The target is an ArpU family phage transcriptional regulator from Clostridium. Its site is a mostly helical surface, bordered by loops, where hydrophobic patches lie among charged side chains.

Target sequence: MGISREEYKILKSKAERELKNYPYYLISLETPGLGSATRWDLVYEKSNCPSSKVESEAIDNDYRRRVIHAIEYVIDRLDNSSKKIIETSYFREDITREEVQEELKIDRNRYYRLKKNSLEKFILALAYI

The binder is a nanobody, numbered sequentially along its chain, that starts as: QLQLQESGPGLVKPSETLSLTCTVSGGSISRFIYQWGWIRQPPGKGLEWIGHILLGRIPVYNPSLENRVTISVDTSKNQFSLKLSSVTAADTAVYYCARRRSSDREVDHRGQGTLVTVSS

The predicted pose of the binder on its target:
Amino acid sequence: MGISREEYKILKSKAERELKNYPYYLISLETPGLGSATRWDLVYEKSNCPSSKVESEAIDNDYRRRVIHAIEYVIDRLDNSSKKIIETSYFREDITREEVQEELKIDRNRYYRLKKNSLEKFILALAYI
Amino acid sequence: QLQLQESGPGLVKPSETLSLTCTVSGGSISRFIYQWGWIRQPPGKGLEWIGHILLGRIPVYNPSLENRVTISVDTSKNQFSLKLSSVTAADTAVYYCARRRSSDREVDHRGQGTLVTVSS
């Protein structure tokens, strides 16, 4: 990327923030549609007559859905070790790095190299959302 | 190849608890980007969502059922389960377990289904 050092820091900070928010975004999308049968019954429903309140909520949810989509796209392309490292670094707080290293049978240098390489992909995927 | 298989008793007495297990092979239920759910289809009716698991651990339930339903996960067996208490004849249905991604509109995998009949 041909961007300034300050621009890179901003984009990295955004990517880490969105990764930390991913679980909360998933939870927030469940709240308005409590038990949405359309998500699990394979029936596609068109939402084409929104009120102004519905439009505002739809706009907020569109951003969150785009972030979720980008995060899931990158995660699907990570190897299993990198998936585990990202999930335990950003999506949960109950497991230590040492425990992850033991489960994956990797040393500390490989752990941080995999984490950094994975984060670079999220920085790229999330830069201009 | 990912497969989901429902198992459990096909006959349950009224007022008792319906209990089903979904065994997942060819993929891990602990992946955060997948949701794992239970759906049922009563005879002659459409599909009804019962509930699902977010983030490999957080249950979300259909409000019409939430005081009777529990969905739980056993990551060591790669299984998730359904318990529906105080059943009546209205709970007779074909029960399916299923997977989807949060970013997708559709279920991407579903089990074959298992008929559970509530009868004396």

All structures here are computed models, and the binding outcomes are predictions drawn from them, not measurements. Initially, the binder's CDR1 loop lies near target Ile75 and Phe91, CDR2 meets target Leu26 and Ile27, and CDR3 reaches target Trp40 and Glu72. Each candidate mutates the working design, meaning the best binder so far.

Does Ile33→Lys + Arg99→Met + Arg100→Phe give better affinity than the starting design has?

Result: No, predicted affinity is poorer. In the starting design, Ile33 of CDR1 rests against target Glu72 and Ile75. In CDR3, Arg99 grazes target Trp40 and Arg100 hydrogen-bonds to the backbone of target Arg39. The candidate cannot be placed reliably, so its contacts offer no explanation.

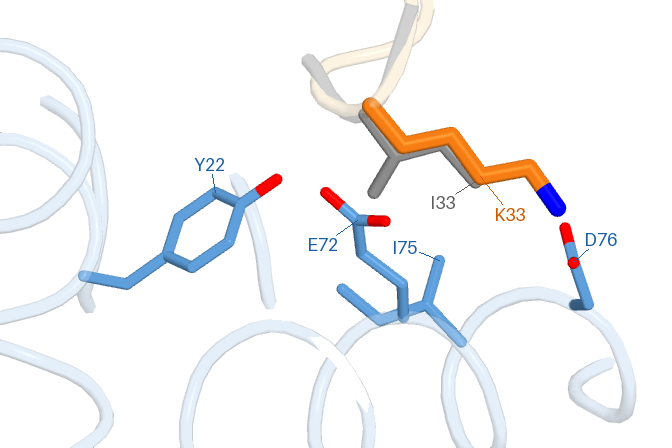
Ile33→Lys overlaid on the earlier pose, with the old side chain gray, the new one orange, and target residues, including Glu72 and Ile75, blue. Here and below, any dashes link polar atoms that lie close in one sampled model; the text counts only contacts that most of the models share.

Is Arg100→Ser + Ser103→Thr likely to harm binding?

Result: Yes, it is predicted to be harmful. Beforehand, Arg100 lies against target Arg39 and Trp40, while Ser103 hydrogen-bonds to target Glu72. Serine shortens the first side chain and threonine branches the second, but with no dependable pose, neither can be singled out.

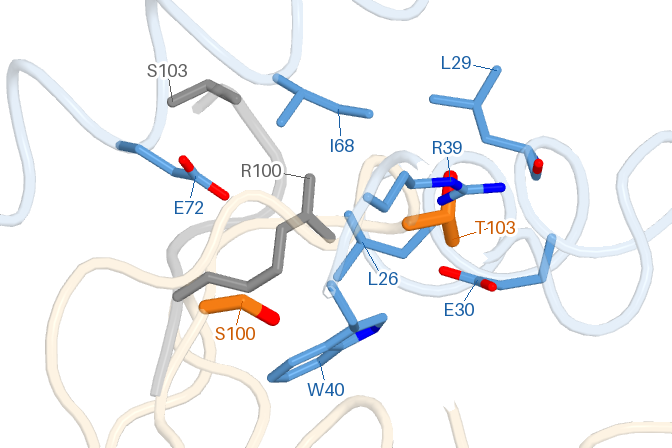
Arg100→Ser + Ser103→Thr overlaid on the earlier pose, near target Arg39, Trp40 and Glu72.

Will the target be bound less tightly after Arg31→Ser + Ile58→Leu + Ser102→Tyr?

Result: No, predicted binding is far tighter, and this becomes the working design. Where Ser102 of CDR3 only brushed the surface, tyrosine settles against target Leu26, Leu29 and Ile68 and hydrogen-bonds to target Ser36 and Arg65. Ser31 replaces a salt bridge to target Glu87 with a hydrogen bond, and Leu58 meets target Ile27 more fully. Covering a hydrophobic patch with a ring plausibly helps, though the mutations are not tested separately.

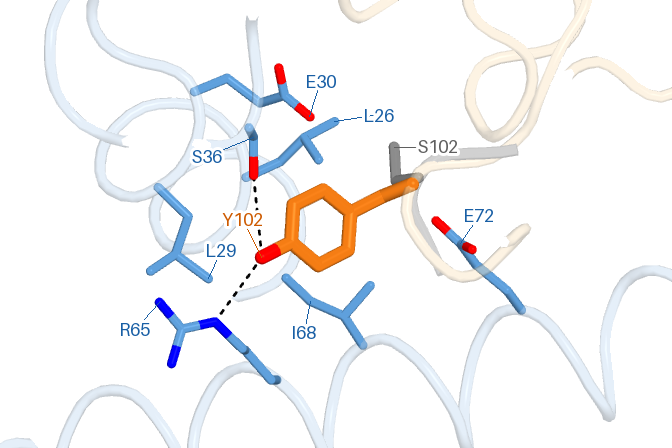
Ser102→Tyr among target Leu26, Leu29, Arg65 and Ile68.

Does Phe32→Val + Leu54→Ile + Arg100→Leu improve on the working design's affinity?

Result: No, modelled affinity is far poorer. The mutations alter Phe32 beside target Phe91, Arg100 beside target Trp40, and Leu54 against target Leu26, Ile27 and Glu30. Isoleucine branches nearer the backbone and might fit that CDR2 position badly, but no trustworthy pose emerges to check this.

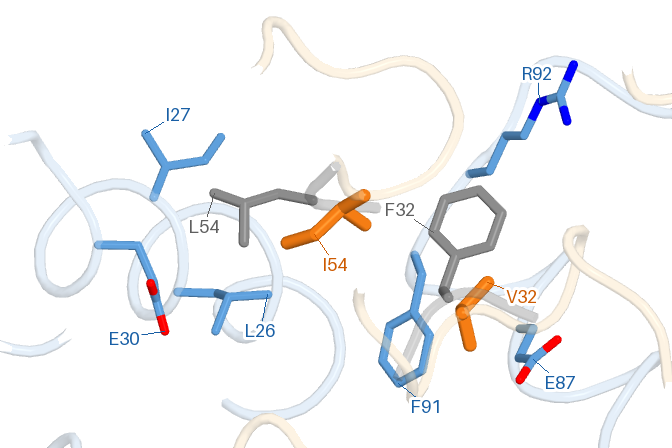
Phe32→Val + Leu54→Ile overlaid on the earlier pose, near target Leu26, Ile27 and Phe91.

Is Phe32→Asn + Arg105→Asn likely to be harmful?

Result: Yes, binding is expected to suffer. Asn32 keeps contact with target Phe91 and adds hydrogen bonds, but leaves target Arg92. In CDR3, Asn105 gives up target Pro50 and only skims target Leu42. The new hydrogen bonds may not repay the lost packing.

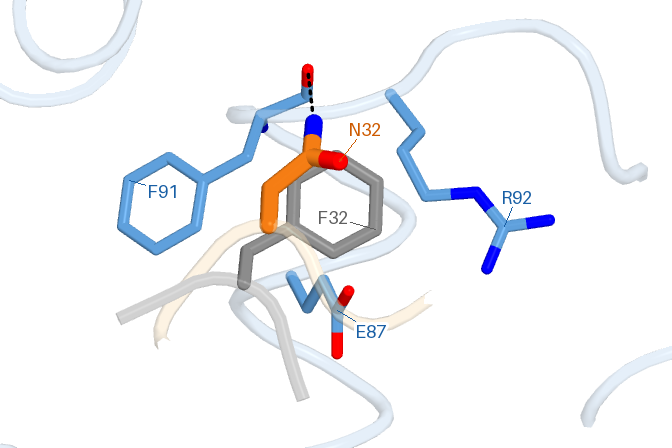
Phe32→Asn beside target Glu87, Phe91 and Arg92.

Will binding be looser after Ser30→Thr + Phe32→Val + Ile33→Leu?

Result: No, it is predicted to be about equally tight, so the working design stays. Leu33 trades target Tyr22 and Glu72 for target Lys83, Glu87 and Phe91. Val32 leaves target Arg92 and bonds through its backbone to target Glu87, while Thr30 makes only glancing contact. These CDR1 exchanges appear to balance.

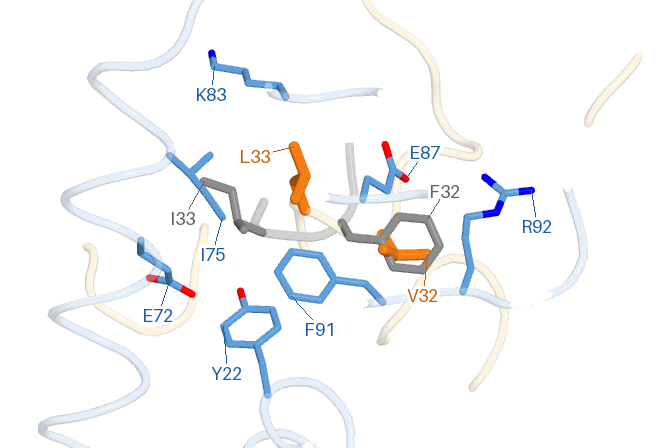
Phe32→Val + Ile33→Leu near target Ile75, Lys83, Glu87 and Phe91.

Does Arg100→Asp + Tyr102→Asp give better affinity?

Result: No, computed affinity is far poorer. Carboxylates replace both the arginine beside target Trp40 and the ring covering target Leu26, Leu29 and Ile68. The new pose is uncertain, but burying charge on that hydrophobic patch would probably be costly.

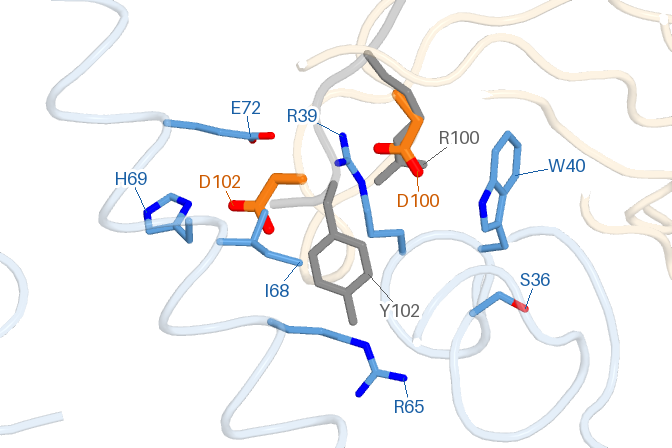
Arg100→Asp + Tyr102→Asp with target Arg39, Trp40, Arg65 and Ile68.

Is Phe32→Val + Ile33→Leu + Asp108→Lys likely to hurt binding?

Result: No, it is predicted to help, and all three mutations carry forward. Val32 and Leu33 again gather around target Glu87 and Phe91, and binder Arg101 forms a salt bridge with target Asp76. The earlier candidate with this pair does the same without benefit, which points to Lys108 in CDR3, or to keeping Ser30. Neither residue at binder position 108 touches the target steadily, so direct contacts do not explain the gain.

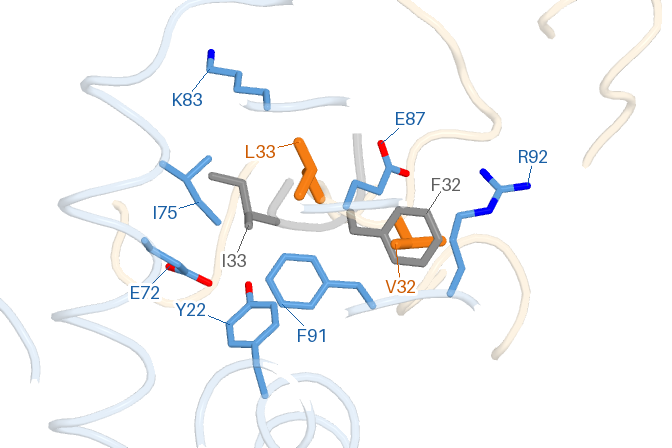
Phe32→Val + Ile33→Leu beside target Ile75, Glu87 and Phe91.

Will the target be held less tightly after Ile29→Val + Arg100→Leu?

Result: No, it is held more tightly in the model, and this becomes the working design. Leu100 gives up arginine's packing and hydrogen bond, scarcely reaching target Arg39, while binder position 29 remains out of contact. The binder shifts, and its Arg101 gains a salt bridge to target Glu72. The benefit may come from this repositioning. Leu100 also appears in an earlier, much poorer candidate, so the accompanying residues seem to matter.

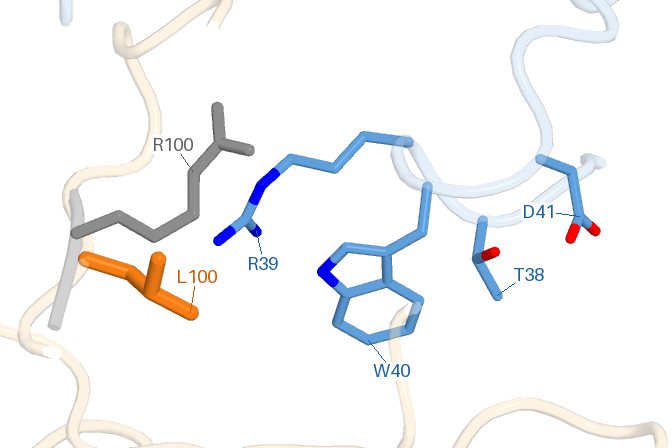
Arg100→Leu near target Thr38, Arg39 and Trp40.

Does Leu55→His + Tyr102→Ile raise affinity above the working design's?

Result: No, predicted affinity falls sharply. Ile102 still touches target Leu26 but loses target Leu29, Ile68 and the hydrogen bond to Arg65. His55 in CDR2 keeps target Pro23 but loses Ile27. Hydrophobicity alone may be no substitute for tyrosine's reach and hydroxyl, although either mutation could contribute.

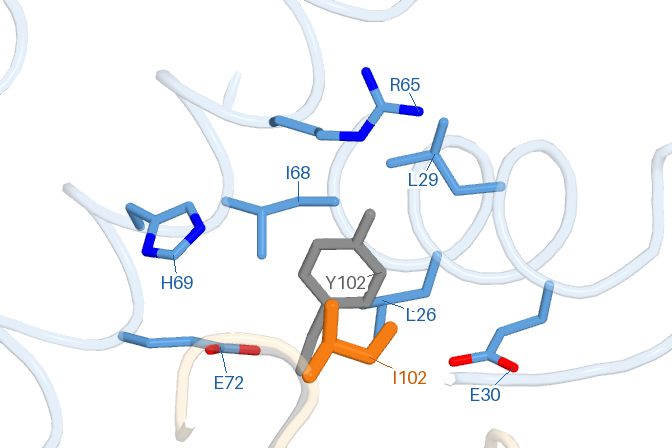
Tyr102→Ile among target Leu26, Leu29, Arg65 and Ile68.

Is Ser30→Arg + His52→Phe + Arg101→Gly likely to damage binding?

Result: Yes, the predicted harm is large. Arg30 puts positive charge near target Arg92, where serine made a backbone hydrogen bond. Phe52 in CDR2 cannot reproduce histidine's hydrogen bond to target Glu30, and Gly101 forfeits the salt bridges to target Glu72 and Asp76. The binder also moves, and each lost polar pairing may share the blame.

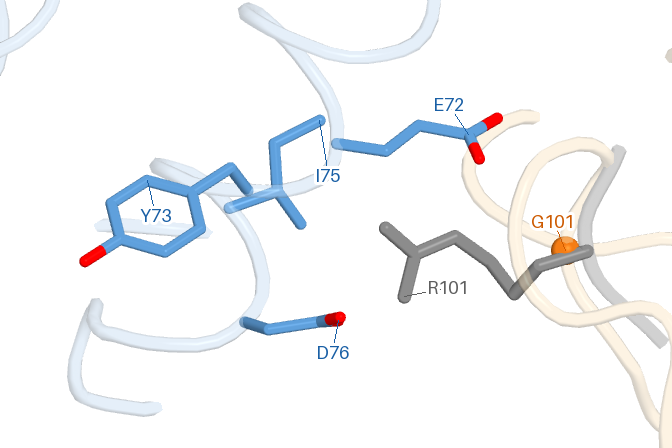
Arg101→Gly beside target Glu72 and Asp76.

Will binding weaken after Leu33→Gln + Leu54→Met + Arg101→Gly?

Result: Yes, it is expected to be far weaker. Glutamine makes the side chain facing target Ile75 and Phe91 polar, methionine reshapes the one facing target Leu26 and Ile27, and glycine again removes the partner of target Glu72 and Asp76. Without a reliable pose, these remain possible causes only.

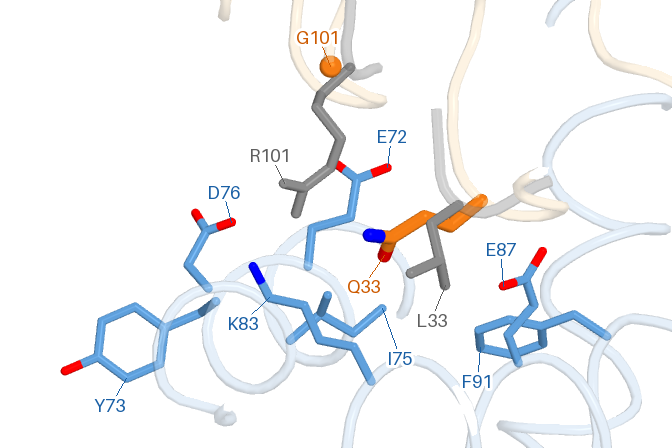
Leu33→Gln + Arg101→Gly overlaid on the earlier pose, near target Ile75, Asp76 and Phe91.

Does Val32→Phe + Leu33→Ile + Tyr102→Ser give better affinity?

Result: No, modelled affinity is much poorer. All three restore starting residues. Phe32 and Ile33 preserve the working design's contacts at those positions, whereas Ser102 leaves the hydrophobic patch and makes only a backbone hydrogen bond to target Glu72. Losing tyrosine is the likeliest cause, and new salt bridges elsewhere do not compensate.

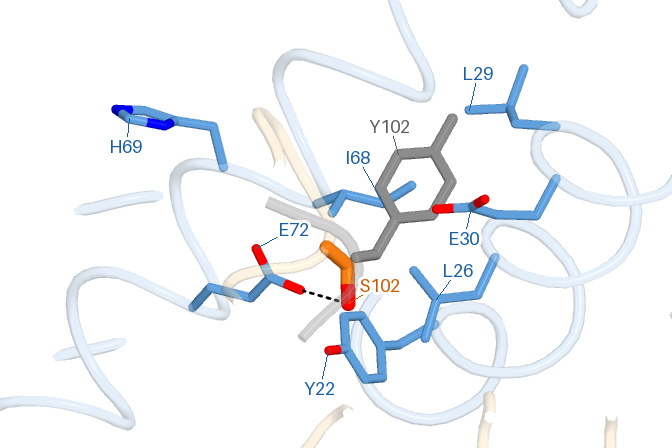
Tyr102→Ser near target Leu26, Leu29, Ile68 and Glu72.

Is Leu33→Arg + Leu58→Ile + Tyr61→Trp likely to be harmful?

Result: Yes, severely so by prediction. Arginine brings charge to where Leu33 nestles against target Ile75 and Phe91. In CDR2, Leu58 had rested on target Ile27, and Tyr61 hardly met target Trp40. The charge is a reasonable suspect, but the new arrangement is unresolved.

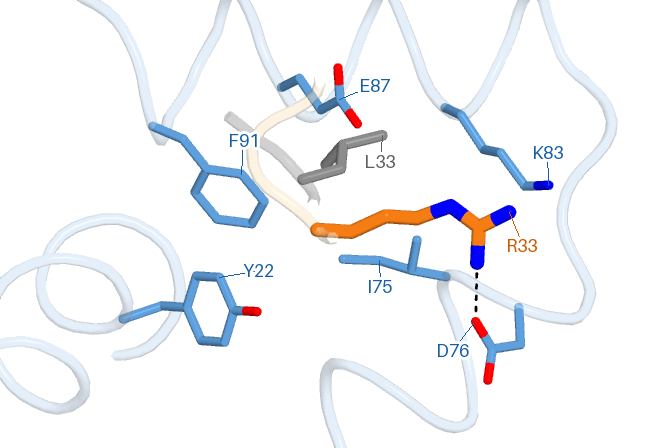
Leu33→Arg with target Ile75, Lys83, Glu87 and Phe91.

Will the target be bound less tightly after Tyr34→Asn + Val60→Ile + Tyr102→Gly?

Result: Yes, far less tightly in the model. Gly102 has no side chain to cover target Leu26, Leu29 and Ile68, and the binder shifts. Asn34 loses a faint contact with target Lys83, while Ile60 touches target Glu30 less than valine did. The missing ring again seems the main cost.

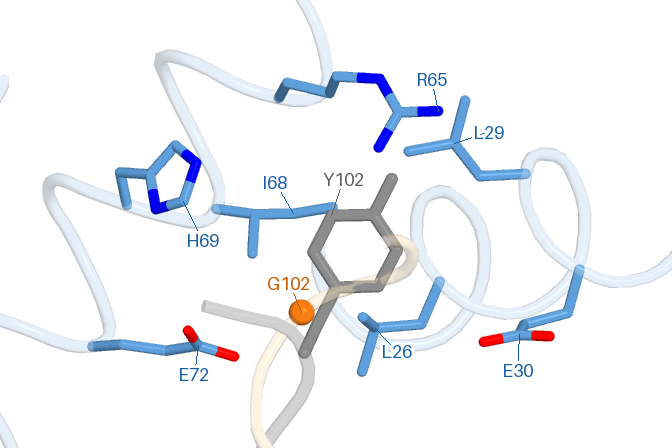
Tyr102→Gly among target Leu26, Leu29, Arg65 and Ile68.

Does Leu55→Gly + Tyr61→Gln give better affinity than the working design has?

Result: No, predicted affinity is poorer. Gly55 loses leucine's packing against target Pro23 and Ile27. Binder position 61 is peripheral before and after, so the lost hydrophobic contact is the more plausible cause.

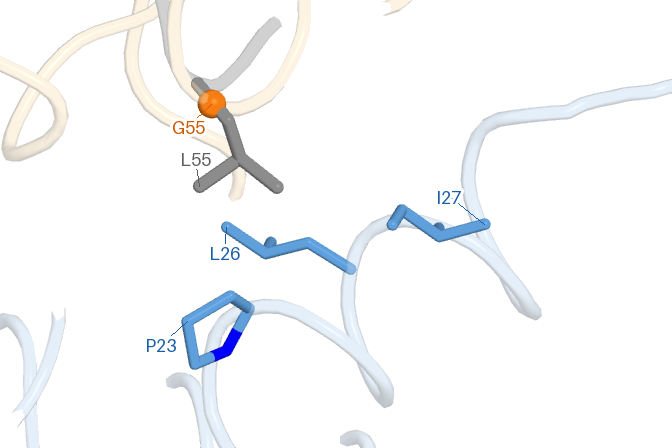
Leu55→Gly beside target Pro23, Leu26 and Ile27.

The best design overall carries Ile29→Val + Arg31→Ser + Phe32→Val + Ile33→Leu + Ile58→Leu + Arg100→Leu + Ser102→Tyr + Asp108→Lys. Its interface is modelled with confidence, and it is predicted to bind far better than the start.

Final sequence: QLQLQESGPGLVKPSETLSLTCTVSGGSVSSVLYQWGWIRQPPGKGLEWIGHILLGRLPVYNPSLENRVTISVDTSKNQFSLKLSSVTAADTAVYYCARLRYSDREVKHRGQGTLVTVSS

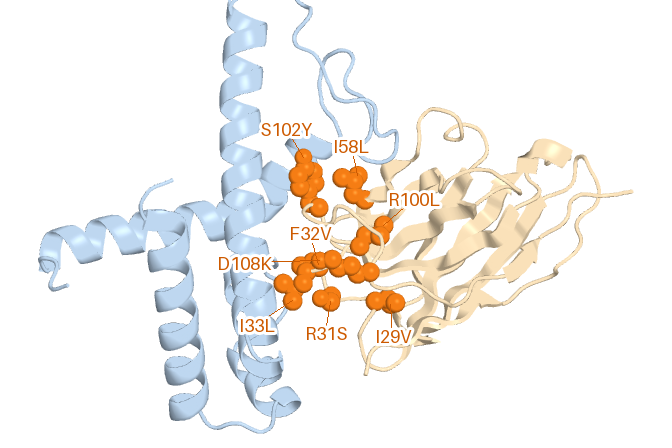
The final complex, with the target pale blue, the binder pale orange, and side chains that differ from the start as orange spheres.

The predictions favor a binder that covers this target's hydrophobic patches and pairs with the charges around them. In CDR3, that means tyrosine at 102 across target Leu26, Leu29 and Ile68, bonded to target Arg65, with arginine at 101 facing target Glu72 and Asp76 and a small hydrogen-bonding serine at 103. In CDR2, leucines at 54, 55 and 58 surround target Ile27, while histidine at 52 bonds to target Glu30. In CDR1, nonpolar residues at 32 and 33 meet target Phe91, and serine at 31 bonds to target Glu87. Binder position 100 need not keep its original contacts.

Although the mutations come in groups, the predictions argue against smaller residues at binder position 102, polar or charged ones at 33, and glycine at 55 or 101.